# Mutating a minibinder against a Kribbella RimI-like enzyme

The target was the ribosomal protein S18 acetylase RimI-like enzyme from Kribbella.

Target sequence: MQDLEGFSRARTSIFRLVADDWQTLKDLRLQALTESSESFLGDLLAEQDYDEKHWRQELSRNVWLMATFDTRKIGLAKLNHNVQPDDGMHLEALWVAPDNRRQKVGKLLVSALENIAAAMDAPQLKLWVFAENDLAREFYLQMGYMETLRKQPIKANGRIRLEEEYQKQL

Starting binder: MIDFDELGKLSPEDRQFVRIMLRIALKELESGDDPVLVDVKINENGSIKIQFLEPATEEEREKYIELFRELLEFLERLSR

Computed backbone of the complex, before any changes:
Amino acid sequence: MQDLEGFSRARTSIFRLVADDWQTLKDLRLQALTESSESFLGDLLAEQDYDEKHWRQELSRNVWLMATFDTRKIGLAKLNHNVQPDDGMHLEALWVAPDNRRQKVGKLLVSALENIAAAMDAPQLKLWVFAENDLAREFYLQMGYMETLRKQPIKANGRIRLEEEYQKQL
Amino acid sequence: MIDFDELGKLSPEDRQFVRIMLRIALKELESGDDPVLVDVKINENGSIKIQFLEPATEEEREKYIELFRELLEFLERLSR
């Protein structure tokens, strides 16, 4: 039982989703918005009405990674590489289900997207954190992100919230 | 289990993704903080699954460090 094929231990898996995974992406994105609505930029009511074409386009235009533990879907993250050159690439939609593996899974998803962005010749990776989200801020600081001092108001969940920009040189 | 022949059949983009994940896994294995095994599977719809397993013993960890170094060297030769 000492080879990879004999393992019965619990496992984390990372998937790079493709267009035919559109239903999986939709379901997991809506789950993330439902379970963590205060932590995400997103609109559950609007997104649950998006059709297959929308989700296929998301998958064709962006890199979406999904994490599972055994068969349970526990994480999601997006690399948006379609922004204008002076805005750079953005890490978006990071969600990890609450459990004792949350930090490890989050680090894995972020590290994977950073390396993908670097392979696409991005000099840095940027992201936005809601001002009141201390857990996300601390996580990204530990991952080597630095506050750029840019801030923006954004409408989220029917109200105006403040986002703070962070970036990491790749 | 990672198969060298299957890796050679991947598109350049898919090989790059596998190389990235192997390098991340190798870094974790070498640090000893949270050892991780990697397995690559290509699903019928073309998506790529990277499975991470924890070594049960130090001997498994050392075996996978060596294997991942060989796989990375192989992938670098393919991409030049």

All structures and effects on binding described here were computed, not measured.

## Glu13Asp/Phe52Leu/Arg80Gln

With Glu13Asp/Phe52Leu/Arg80Gln in the binder, the modelled complex appeared more stable than the starting one, and this variant became the reference. On the binder's second strand, Leu52 kept the backbone hydrogen bond to target Thr12 and the packing against target Ile14, but no longer reached target Leu108. Binder residue 13 still only grazed target Arg16, and residue 80 had no lasting contact. A smaller side chain may suit position 52, although its effect was not isolated.

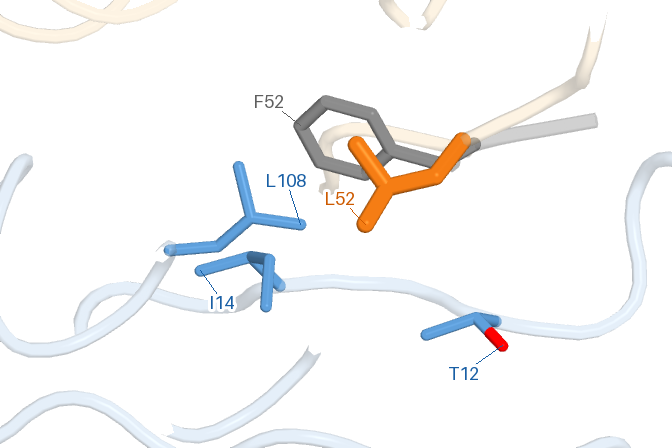
Phe52Leu, with the old side chain in gray, the new one in orange, and target Thr12, Ile14 and Leu108 in blue. These views use one predicted model apiece and draw its polar contacts as dashes; the description keeps to bonds found in a majority of the models.

## Glu6Val/Pro35Arg/Glu44Pro

The prediction was that Glu6Val/Pro35Arg/Glu44Pro greatly weakened binding. Of these binder positions, only loop residue Pro35 had even brushed the target, at Lys104. Yet binder Glu28 and Glu54 lost their salt bridges to target Lys107 and Lys104, respectively. Removing one loop proline and adding another may have disturbed the backbone that positions them.

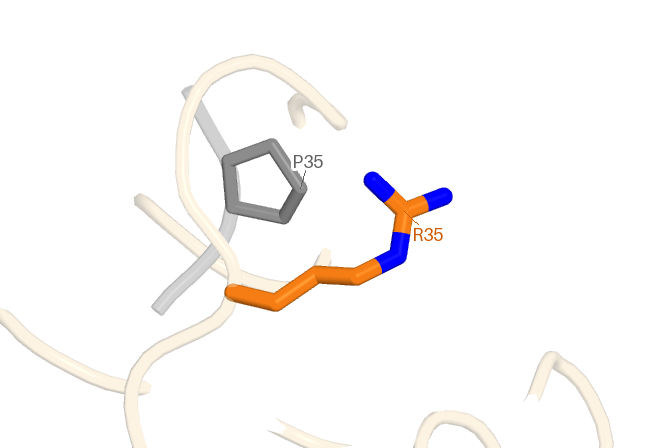
Pro35Arg, with no target residue near enough to draw.

## Leu37Arg/Leu52Ile/Ala56Val

The Leu37Arg/Leu52Ile/Ala56Val variant was predicted to bind about as tightly as the reference and was not kept. Binder Ile52 retained its backbone bond while exchanging target Ile14 for Leu108. The binder shifted, losing its links to target Arg9, including faint ones from positions 37 and 56. New packing of binder Met21 against target Ile14 may have compensated.

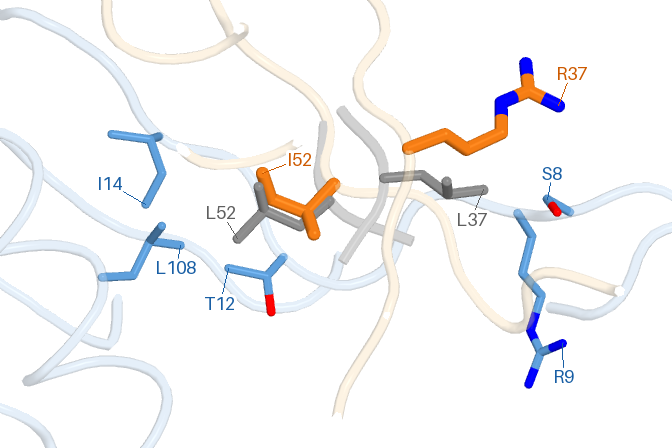
Leu52Ile and Leu37Arg with target Ser8, Arg9, Thr12, Ile14 and Leu108.

## Pro35Arg/Ile50Val

For Pro35Arg/Ile50Val, binding was expected to fall. On the binder's second strand, Val50 preserved the backbone bond to target Ile14, and binder Arg35 grazed target Lys104 as proline had. The contacts offered no clear explanation, though a more flexible loop carrying a positive charge near that lysine could be unfavorable.

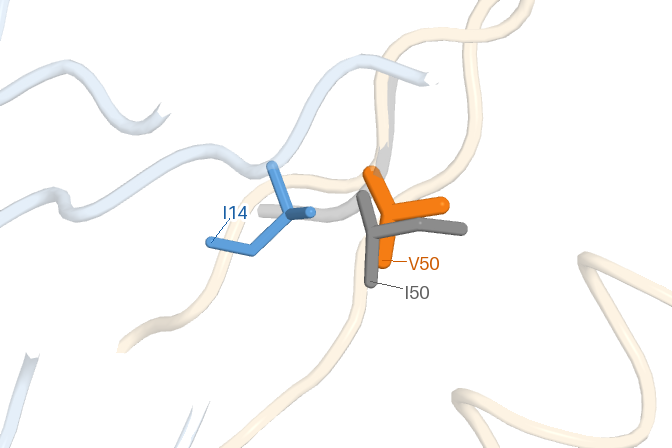
Ile50Val beside target Ile14.

## Pro35Arg/Lys49Arg

Pro35Arg/Lys49Arg sharply reduced predicted target engagement. On the second strand, binder Arg49 touched target Ser13 as well as Phe15, but binder Glu54 and Glu60 both let go of target Arg9. Pro35Arg had now appeared in three unfavorable variants, making it the likelier culprit.

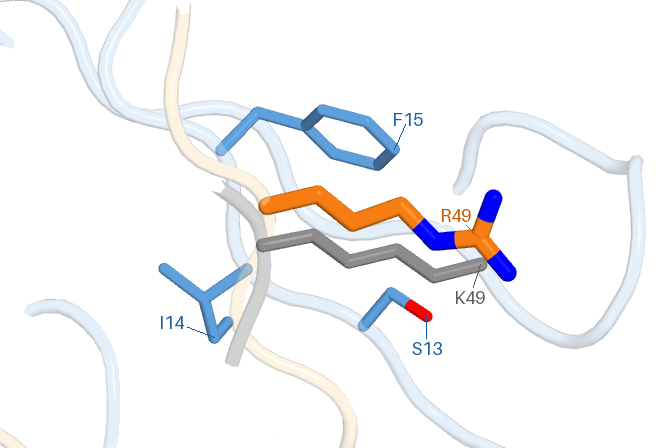
Lys49Arg with target Ser13, Ile14 and Phe15.

## Ile24Phe/Leu37Tyr/Ala56Leu

Carrying Ile24Phe/Leu37Tyr/Ala56Leu, the modelled complex appeared far less stable than the reference. Ile24, on the binder's second helix, had nestled against the target helix at Ser111, Ala112 and Asn115. Phenylalanine traded target Ala112 for Leu108, and the binder shifted, suggesting that the ring was too bulky. Binder Tyr37 and Leu56 found no lasting partners.

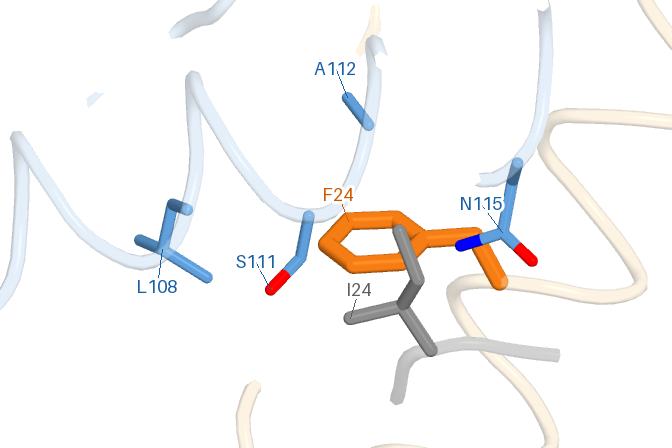
Ile24Phe with target Leu108, Ser111, Ala112 and Asn115.

## Ile20Tyr/Leu52Phe

Ile20Tyr/Leu52Phe was predicted to weaken binding greatly. On the binder's second helix, Tyr20 added target Ala119 to its contacts with target Asn115 and Ile116, while binder Phe52 regained target Leu108. These extra contacts did not explain the decline, but rigid aromatic rings may fit less comfortably here than aliphatic side chains.

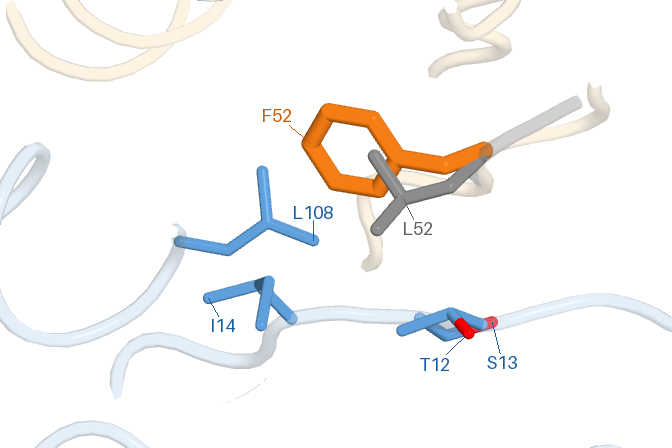
Leu52Phe with target Thr12, Ser13, Ile14 and Leu108.

## Ile48Glu/Leu53Phe/Glu60Asp

The Ile48Glu/Leu53Phe/Glu60Asp variant was expected to bind far less tightly than the reference. Binder strand residue Leu53 had rested on target Arg9 and Ala10, whereas phenylalanine only skimmed target Arg11. On the binder's third helix, the shorter Asp60 lost the salt bridge to target Arg9. Binder Glu48 put a charge near hydrophobic target Phe15, and the whole binder moved. Any of the three could have contributed.

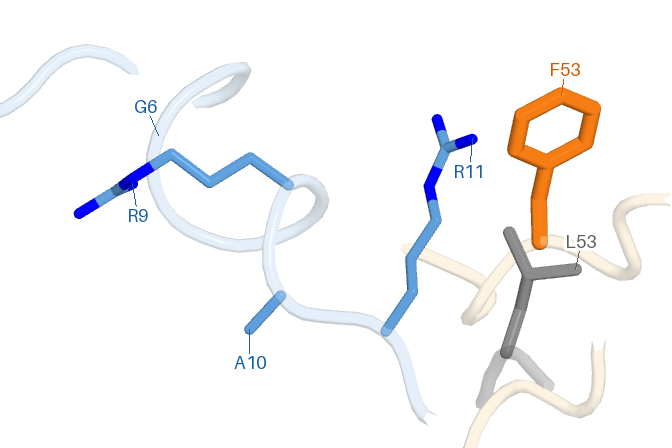
Leu53Phe with target Gly6, Arg9, Ala10 and Arg11.

## Lys49Leu/Ile50Val/Leu53Met

For Lys49Leu/Ile50Val/Leu53Met, computed binding fell. Binder Leu49 still lay against target Phe15, and binder Val50 kept its backbone bond. Residue 53 moved from target Arg9 and Ala10 to Arg11, while binder Glu28 lost its salt bridge to target Lys107. Those rearrangements may account for the decline.

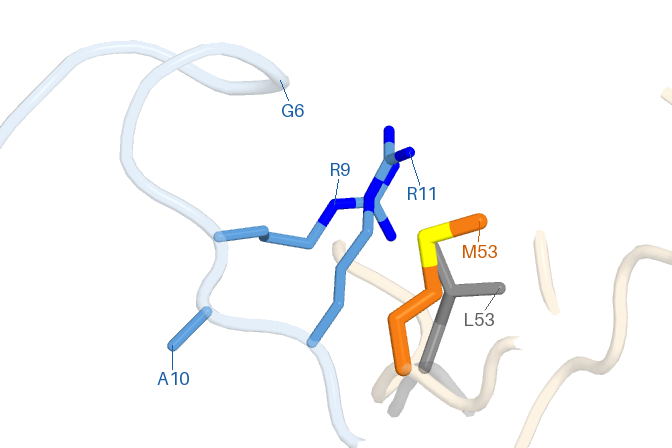
Leu53Met with target Gly6, Arg9, Ala10 and Arg11.

## Gln16Leu/Glu54Lys/Glu60Lys

Gln16Leu/Glu54Lys/Glu60Lys lowered predicted engagement relative to the reference. Leu16, on the binder's second helix, gained packing against target Ala119. However, the charge reversals removed salt bridges to target Lys104 and Arg9, and the binder shifted. Binder Lys54 now sat near target Lys104, so repulsion probably added to the cost.

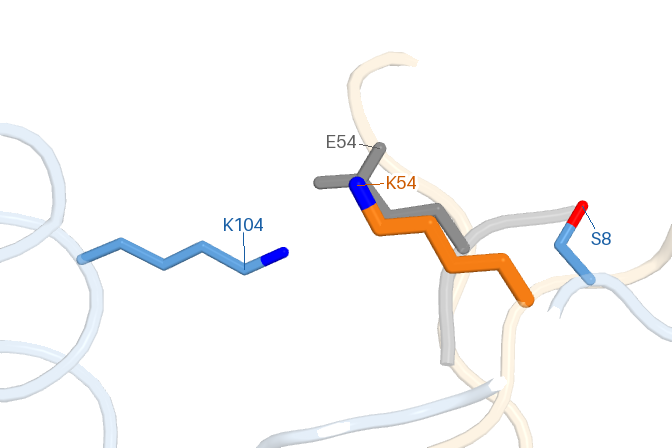
Glu54Lys with target Ser8 and Lys104.

## Ile42Lys/Lys49Arg/Gln51Glu

With Ile42Lys/Lys49Arg/Gln51Glu, the modelled complex appeared more stable, and this variant became the reference. The contacts did not reveal why. On the binder's strands, Lys42 had no lasting target partner, Arg49 stayed against target Phe15, and Glu51 stayed against target Ala10. A negative charge at 51 may complement the target's nearby Arg9 and Arg11.

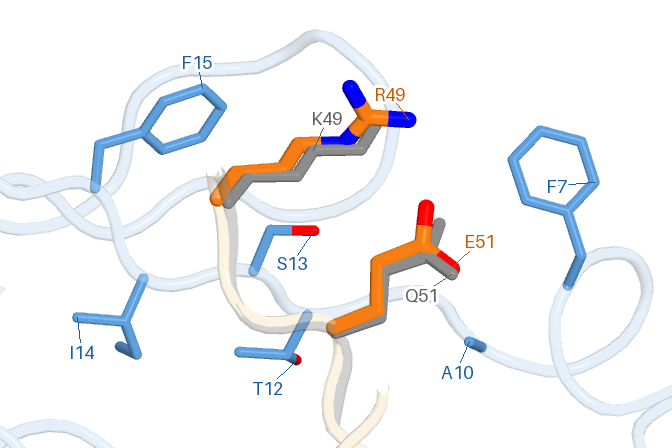
Gln51Glu and Lys49Arg with target Phe7, Ala10, Thr12, Ser13, Ile14 and Phe15.

## Met1Ala/Asp13Glu/Leu37Asp

The prediction for Met1Ala/Asp13Glu/Leu37Asp was much weaker binding than the new reference. Binder helix residue 13 still only grazed target Arg16, and positions 1 and 37 had no persistent contacts before or after, leaving the drop unexplained. Aspartate is poorly suited to strands and might have unsettled the binder at 37.

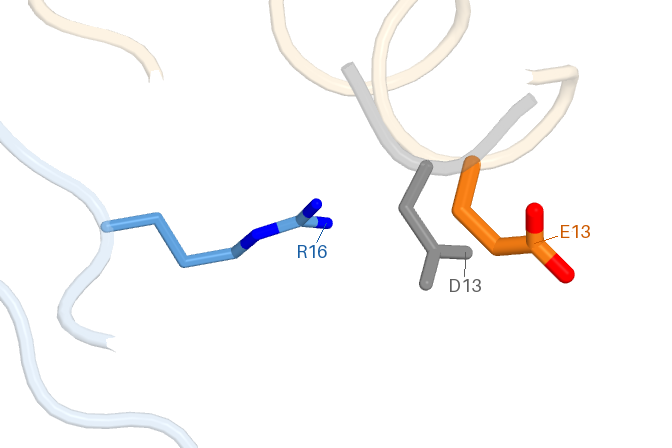
Asp13Glu beside target Arg16.

## Asp14Ser/Gln16Met/Glu60Lys

The Asp14Ser/Gln16Met/Glu60Lys variant was predicted to bind less tightly than the reference. On the binder's second helix, neutral Ser14 lost the salt bridge to target Arg16, and Met16 made only glancing contacts as the binder shifted. Binder Glu60 had no steady partner in this reference, but a lysine there could still be unwelcome near a basic surface.

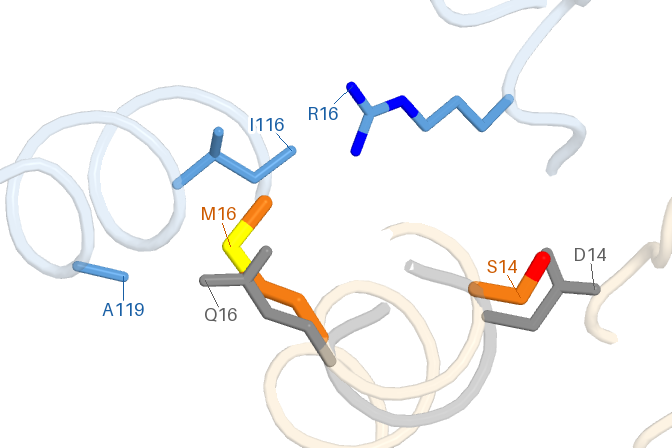
Gln16Met and Asp14Ser with target Arg16, Ile116 and Ala119.

## Met21Ile/Glu51Ile

For Met21Ile/Glu51Ile, binding was expected to decline. Ile21, on the binder's second helix, packed against target Ile14, which methionine had only brushed, but binder Leu52 lost that contact. Binder Ile51 left target Ala10 and merely skimmed target Thr12 and Ser13. Losing the negative charge may have mattered too.

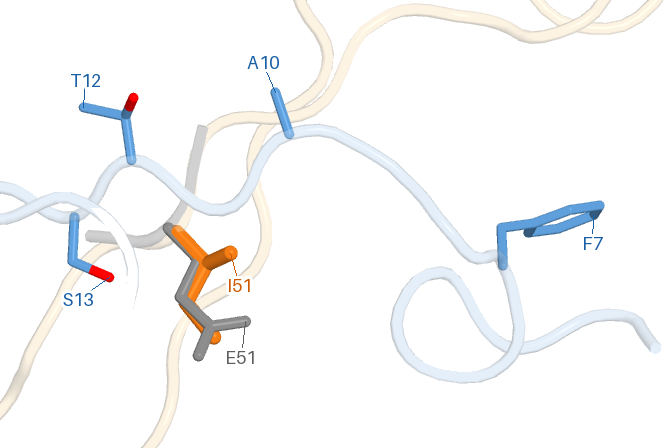
Glu51Ile with target Phe7, Ala10, Thr12 and Ser13.

## Ile24Asn/Asn43Met

Ile24Asn/Asn43Met greatly reduced computed engagement. Binder Asn24 gave up the packing against target Ser111, Ala112 and Asn115, first-strand residue 43 loosened its contact with target Phe15, and the binder moved. Together with the earlier phenylalanine variant, this suggested that position 24 needs a medium-sized hydrophobic side chain.

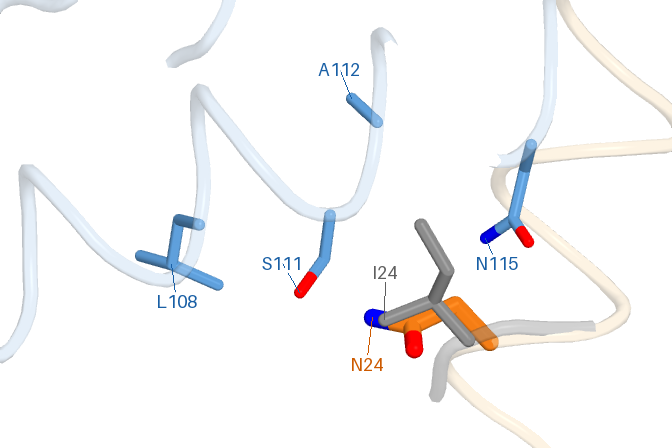
Ile24Asn with target Leu108, Ser111, Ala112 and Asn115.

## Ile50Val/Leu52Val

Carrying Ile50Val/Leu52Val, the modelled complex appeared more stable, and this variant became the reference. The backbone bonds to target Ile14 and Thr12 survived, while the side chain at 52 switched from those residues to target Leu108. Binder Glu54 gained a backbone bond to target Ala10, and binder Glu51 met target Arg11. Small, strand-favoring valines may have let the pairing extend. Ile50Val had also appeared in two unfavorable variants, so its own contribution remained uncertain.

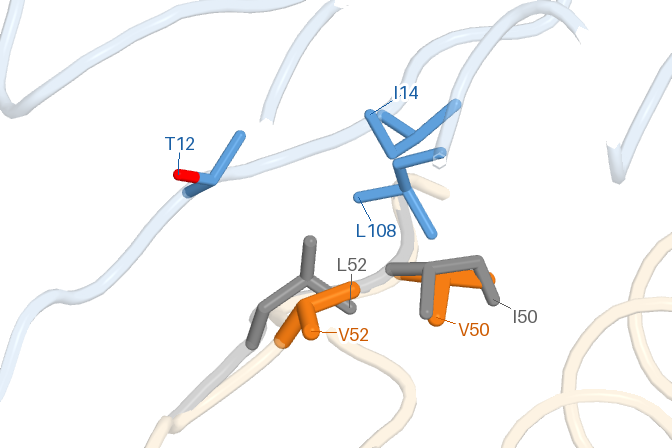
Leu52Val and Ile50Val with target Thr12, Ile14 and Leu108.

## Ser31Ala/Val52Phe

Ser31Ala/Val52Phe was predicted to weaken binding greatly. Binder helix residue 31 had no lasting contact in either form. Binder Phe52 reached target Ile14 as well as Leu108, while binder Phe17 moved from target Ile14 and Phe15 to Leu65 and Ile116. The added ring may have crowded this region, consistent with the earlier results for phenylalanine at 52.

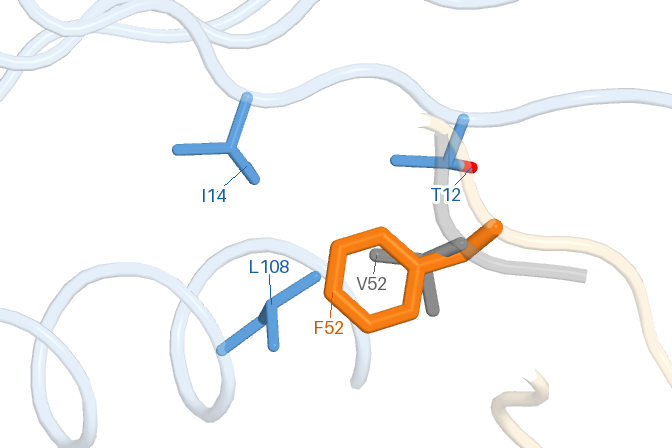
Val52Phe with target Thr12, Ile14 and Leu108.

## Glu13Asp/Ile42Lys/Lys49Arg/Ile50Val/Gln51Glu/Phe52Val/Arg80Gln

The best design carried these seven mutations and was predicted to bind far better than the starting binder, with a confidently modelled interface.

Final binder: MIDFDELGKLSPDDRQFVRIMLRIALKELESGDDPVLVDVKKNENGSIRVEVLEPATEEEREKYIELFRELLEFLERLSQ

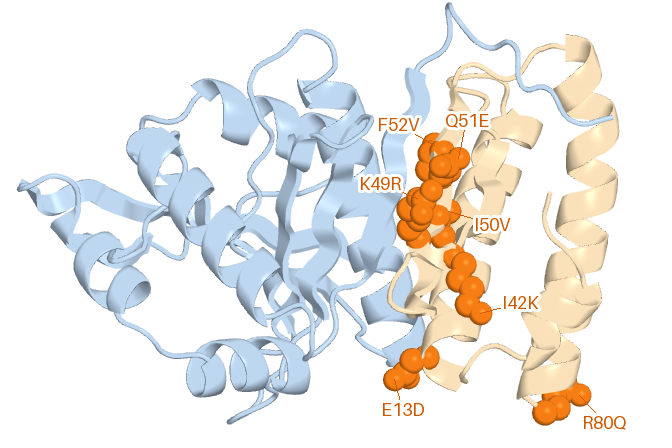
The whole final complex, with the target in pale blue, the binder in pale orange, and side chains that differ from the start as orange spheres.

## What this target wants from a binder

The predictions favored a binder strand whose positions 50, 52 and 54 formed backbone hydrogen bonds with target Ile14, Thr12 and Ala10, respectively. Valines at 50 and 52 did best together, alongside binder Arg49 on target Phe15 and binder Leu53 against target Arg9 and Arg11.

They also favored a hydrophobic face on the binder's second helix: Phe17 and Met21 against target Ile14, Ile20 against target Asn115 and Ile116, and Ile24 against target Ser111 and Ala112. Around this core, acidic side chains matched the target's positive charges. Binder Glu28 and Asp34 paired with target Lys107, Glu51 with target Arg11, Glu54 with target Arg101 and Lys104, and Glu60 with target Arg9.

The predictions disfavored binders with aromatic rings at 20, 24, 52 or 53, asparagine at 24, lysine at 54 or 60, or arginine in place of Pro35. Because mutations always came in groups, each of these preferences remained an inference.